Q: The target is the FAS1-like dehydratase domain-containing protein from Nocardia terpenica.

Target sequence: MTVSIRGPERTAAQSYPVATEKVREFAAAIGDDAPIRHDPAVARAAGYPGVVAPPTFSMVVLRPHIEAVATAELGIDPETDAVLHTGQRFVYHRPICAGEHVDCAVTIENRRDTTAPDGARVTKLDLCSRLSVAGELRITVYTAMMVQFGTVGRNGASS

Starting binder: MEVIDTKLEDIDPDSPNVRVKKPEGLLIVIVKDENGEEKIMVFINFFKKFTLKEMVELYKKLYKL

Modelled complex:
């Protein structure tokens, strides 16, 4: 009997403290001018503890943890390996706000290893990330990525 | 509950309707559609800080695998 088992859940050692200025900076970068993103007084009047992050702010929170998990799982060498984020899907239950501390957990849900015609090793990963505040799930993010290993110079380029 | 779905394969990096911003470790892609409305896509730009064009070109080589 075969049981389909997801990989172990890997929780970030430290929560992510959501800073007002980081939310405002990101909202500006994506062209989101809504006052609830930028003005703490407006956000608090609407019942939030601080400015309300756009859903895609999840990628700001997740980037370092996803990088760490993928590197540890695959033995990625940033100098010689190419790593691509190829797709994502968000399920947005409740917003994340400035002043909150976000707990990140990542699971590798699928891994496929293959070899390119030129002999390069390629791995495709599907990740599920869960962002929680005080034990409450806020956002689920599914991430598709590809890694091409060891393609930069064979004469010890990775060292 | 909201669902947002983005794929690198949907982007033509040479299109005049595509703009790119690269805040630390991210690649923000802004695409203007036929109605003049902007769609925002946010990707992690892992380690090497690829340009959008480099990411799409590498993806095209690897997708066939």

A: All structures and binding effects here are predictions, not measurements, and may be mistaken.

Q: What does F43M + I44R do to the binder?

A: It is a large predicted loss. M43 still touches the target's H85, but R44 gives up isoleucine's packing against target M59, I66 and H85, and its backbone hydrogen bond to H85. A new salt bridge to target E67 apparently cannot compensate, though neither mutation is tested alone.

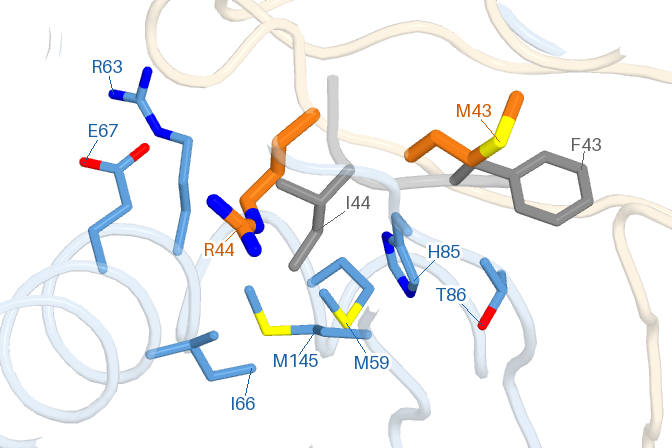
I44R and F43M near target M59, R63, E67 and H85, with old side chains gray, new ones orange and target residues blue. Each close-up shows one of several predicted models, with close polar atoms joined by dashes; the discussion ignores those that don't recur across predictions.

Q: And I4T + E24P + F46Y + L58S, again on the starting binder?

A: This candidate is inferior by the score. T4 keeps its backbone bond to target F90 but stops packing there and on P55. Y46 leaves a largely hydrophobic target patch for R63 and E67, while P24 and S58 change little in their contacts. The blame cannot be divided.

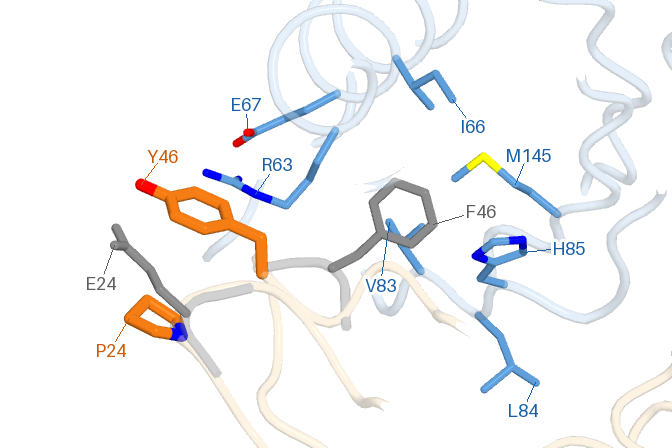
F46Y and E24P with target R63, I66, E67 and V83.

Q: What about P23Y?

A: A predicted gain, so it becomes the running best. Proline makes no lasting contact, whereas tyrosine lies against the target's helical E25, F26 and A29 and hydrogen-bonds to K22 and E25. A ring with a polar tip seems suited to this mixed surface.

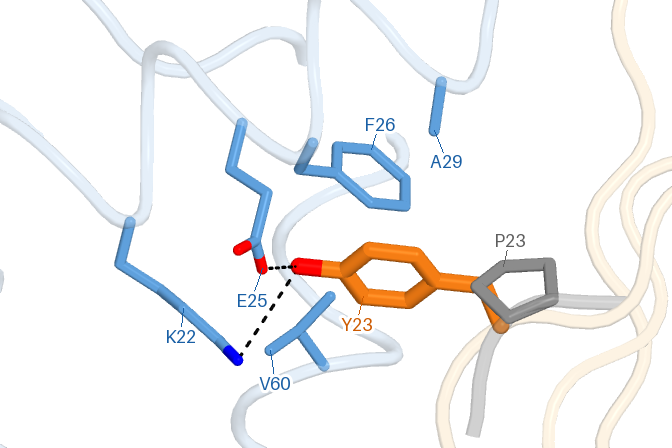
P23Y with target K22, E25, F26 and A29.

Q: How does E2G + L8N compare with that?

A: It is inferior by the score. G2 retains the backbone bond to target Y92 but has no side chain to pack against it. N8 loses both packing and backbone pairing with target T86, which may loosen that end of the binder's first strand.

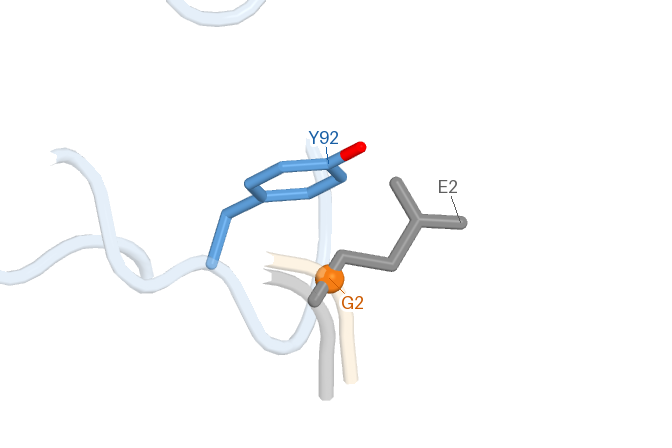
E2G beside target Y92.

Q: What comes of Y23F + G25D + K49E + Y63K?

A: The score is essentially level, and the running best stays. F23 keeps the ring packing without tyrosine's hydrogen bonds, and D25 forms a salt bridge with target R63. E49 drops its bonds to the target backbone at P78 and D81, and K63 loses one to target K124. These changes may offset each other.

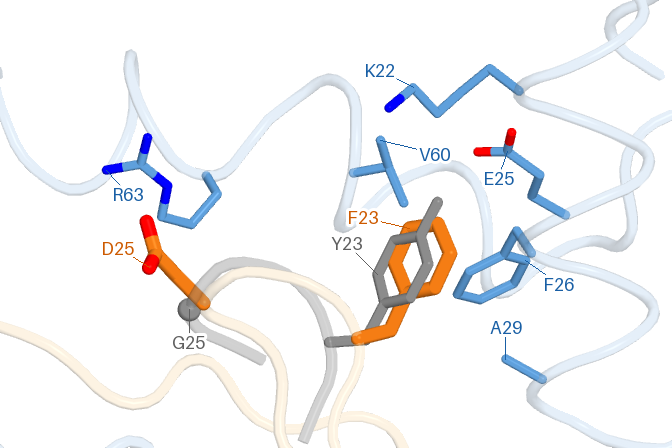
Y23F and G25D with target K22, E25, F26 and R63.

Q: And V3Y + F46H?

A: No clear predicted change. Position 3 shifts from target R89 to V91. H46 exchanges the target patch around I66, V83 and M145 for hydrogen bonds with R63 and E67, suggesting that phenylalanine is replaceable here.

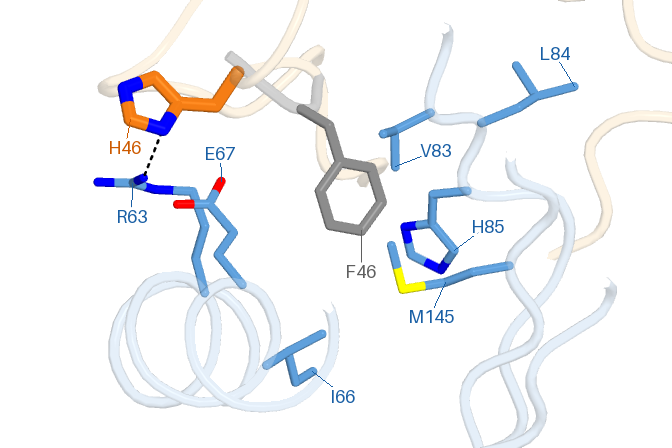
F46H with target R63, E67, V83 and M145.

Q: What does T6Q + Y63D do?

A: It is superior by the score and is carried forward. Q6 preserves backbone pairing with target Q88, and its longer side chain adds a hydrogen bond to Q88 and packing on F90. D63 loses a backbone bond to target K124. Glutamine looks the likelier contributor, but it is not isolated.

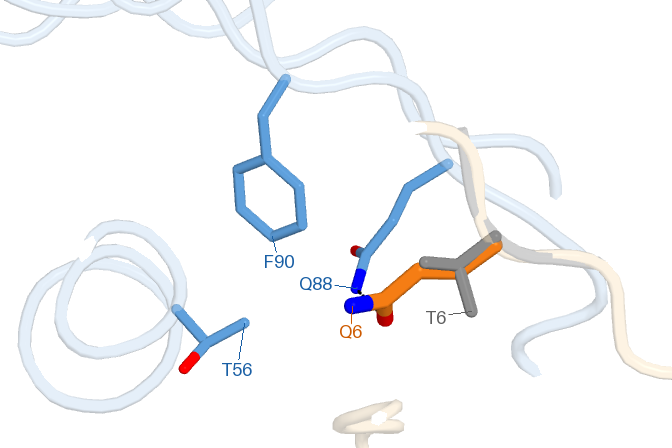
T6Q with target T56, Q88 and F90.

Q: How does V3Y + Q6D + F43Y + I44Q fare on that background?

A: A predicted loss. The shorter D6 keeps only the backbone pairing, and Q44 no longer packs on target M59 or I66. Y3 moves to target F90, while Y43 stays on H85. Reduced packing at positions 6 and 44 is a plausible cause.

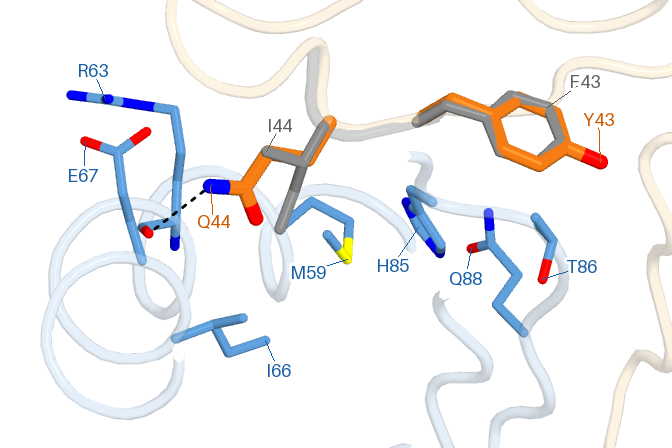
I44Q and F43Y with target M59, R63, I66 and H85.

Q: What about L8F + L26M + V42I + K49T?

A: By the score it is far inferior. F8 holds on to target T86, but M26 and I42 both leave target M59, and T49 loses its bonds to the target's P78 and E79. Unmutated binder residues suffer too: Q6 leaves target F90, and I44 leaves target I66. Even conservative hydrophobic swaps may disturb a close fit when combined.

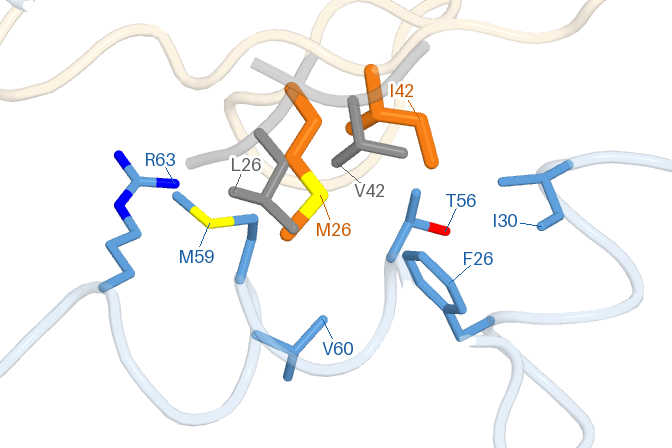
V42I and L26M with target F26, I30, T56 and M59.

Q: And I4L alone?

A: The prediction hardly moves, so it is not kept. Leucine maintains backbone pairing and packing with target F90, and losing touch with target P55 has no evident cost.

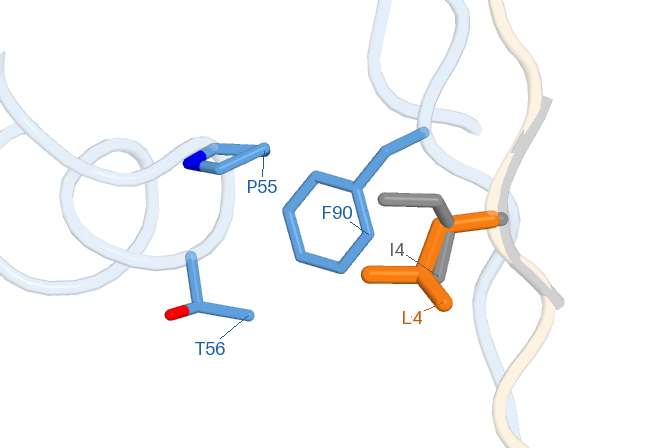
I4L with target P55, T56 and F90.

Q: What happens with L8Q + F50Y?

A: The result is a predicted loss. Q8 stays on target T86 and adds a hydrogen bond to H85's backbone, while Y50 swaps packing on target A82 for a bond to V83's backbone. Binder K61 also loses its salt bridge to target D118. Burying polar groups costs them their water, which the new bonds may not repay.

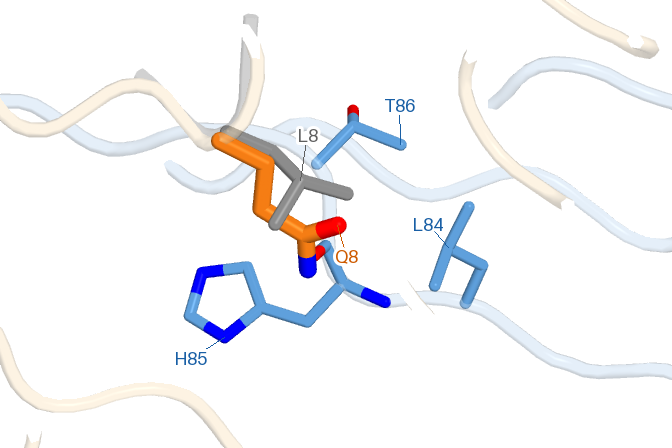
L8Q with target L84, H85 and T86.

Q: And E24T + L26V + I44F + L65M?

A: It is inferior to the running best by the score. T24 loses the salt bridge to target K22, the small V26 no longer reaches target M59, V60 or R63, and M65 loses target P117. F44 keeps isoleucine's partners, but binder F46 leaves target I66, L84 and H85, possibly crowded by the new ring.

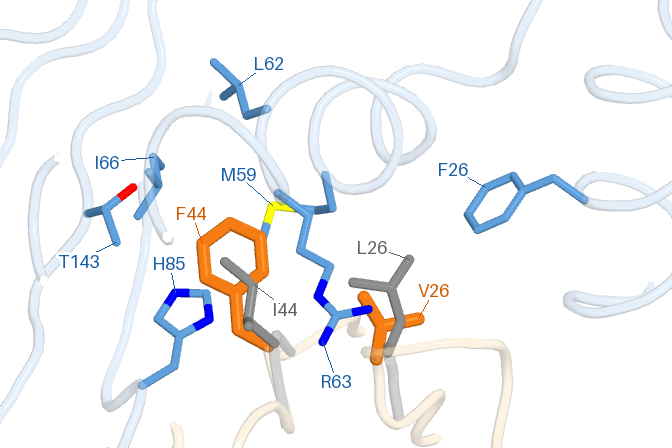
I44F and L26V with target M59, R63, I66 and H85.

Q: What does K49G do?

A: It is neutral by the score and is not adopted. Lysine's hydrogen bonds to the target backbone at P78 and E79 vanish, so they appear dispensable.

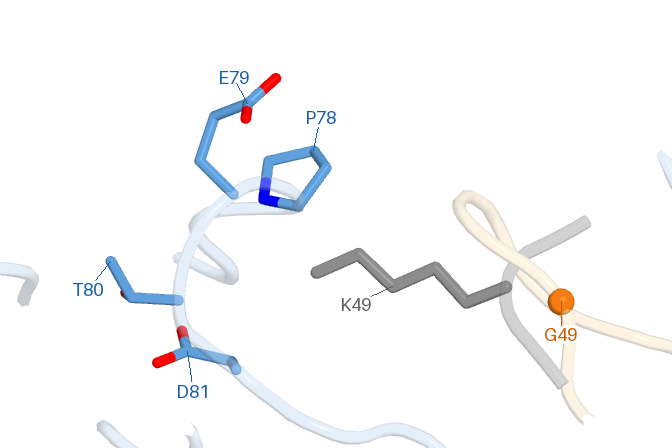
K49G with target P78 through D81.

Q: How about I4L + D5E + L26Y + F46E?

A: Another predicted draw, leaving the running best unchanged. L4 stays on target F90, while E5 loses aspartate's salt bridge to target R89. Y26 keeps leucine's partners and bonds to the backbone of target M59. E46 trades hydrophobic packing for a salt bridge with target R63, again suggesting tolerance at that position.

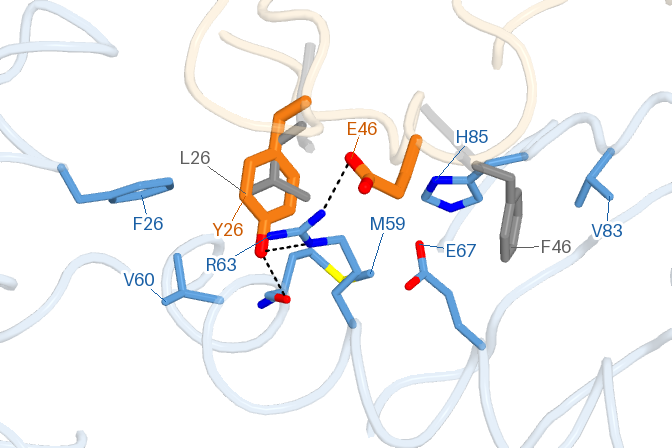
F46E and L26Y with target M59, V60, R63 and E67.

Q: And M1G + I4L + L26F + F47R?

A: This is a predicted gain and the new running best. G1 gives up packing on target V91 and H93, and R47 largely withdraws from target I76, P78 and V83. L4 stays on target F90. The binder's F26 covers target M59, V60 and R63, while binder G25 and N45 gain backbone bonds to R63. A better seat around that arginine might help, but I4L alone is neutral and the contacts do not settle the cause.

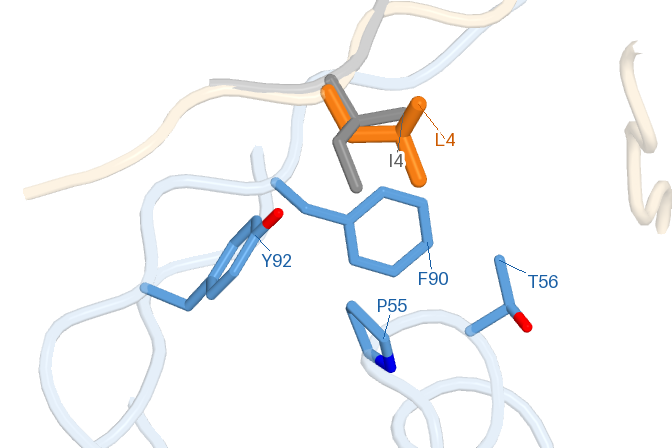
I4L with target P55, F90 and Y92.

Q: What does E2S do there?

A: It makes no real difference to the score and is left out. Serine keeps the backbone bond and packing with target Y92, so glutamate's extra hydrogen bond seems unnecessary.

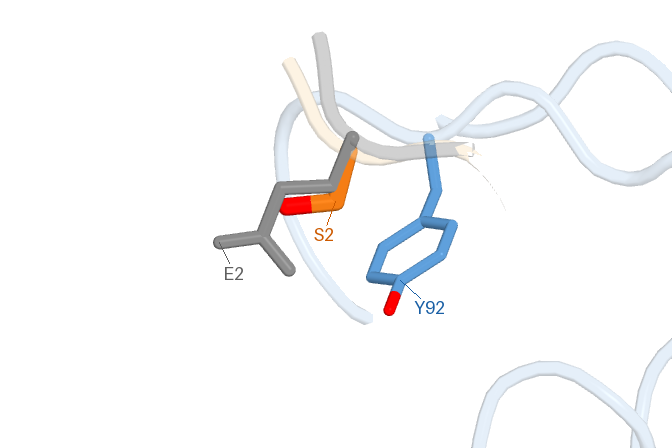
E2S beside target Y92.

Q: Which design is best overall?

A: The one carrying M1G + I4L + T6Q + P23Y + L26F + F47R + Y63D. It is far superior to the start by the score, with a confidently predicted interface.

Final binder: GEVLDQKLEDIDPDSPNVRVKKYEGFLIVIVKDENGEEKIMVFINFRKKFTLKEMVELYKKLDKL

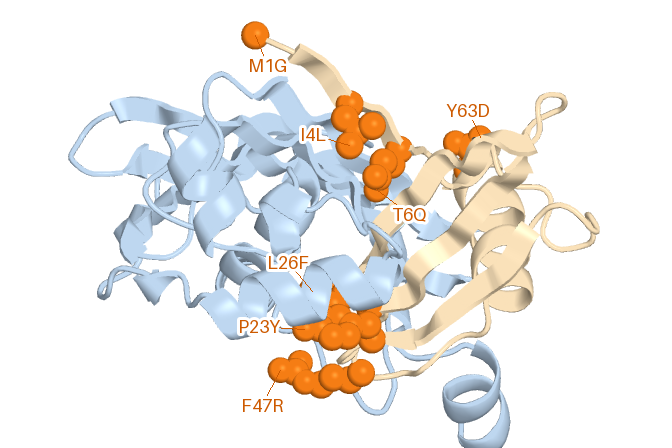
The final complex, with the target pale blue, the binder pale orange and side chains that differ from the start as orange spheres.

Q: What does this target want from a binder?

A: The predictions favor backbone pairing from binder positions 2, 4, 6 and 8 to target Y92, F90, Q88 and T86, with leucine or isoleucine at 4, glutamine at 6 and leucine at 8. They also favor an aromatic at 23 against target E25, F26 and A29, where tyrosine gives the only gain traced to a single mutation.

Around target T56, M59, V60 and R63, they favor valine at binder position 42, isoleucine at 44, and leucine or an aromatic at 26. The binder's helix retains hydrophobic contacts with target L84 and M146, while its positions 2, 46 and 49 look more forgiving.

The changes to avoid, though seen only in combinations, are polar residues at binder positions 4 and 44, replacing L8, and shrinking 26. Extra hydrogen bonds or salt bridges do not reliably bring a predicted gain when they displace close packing.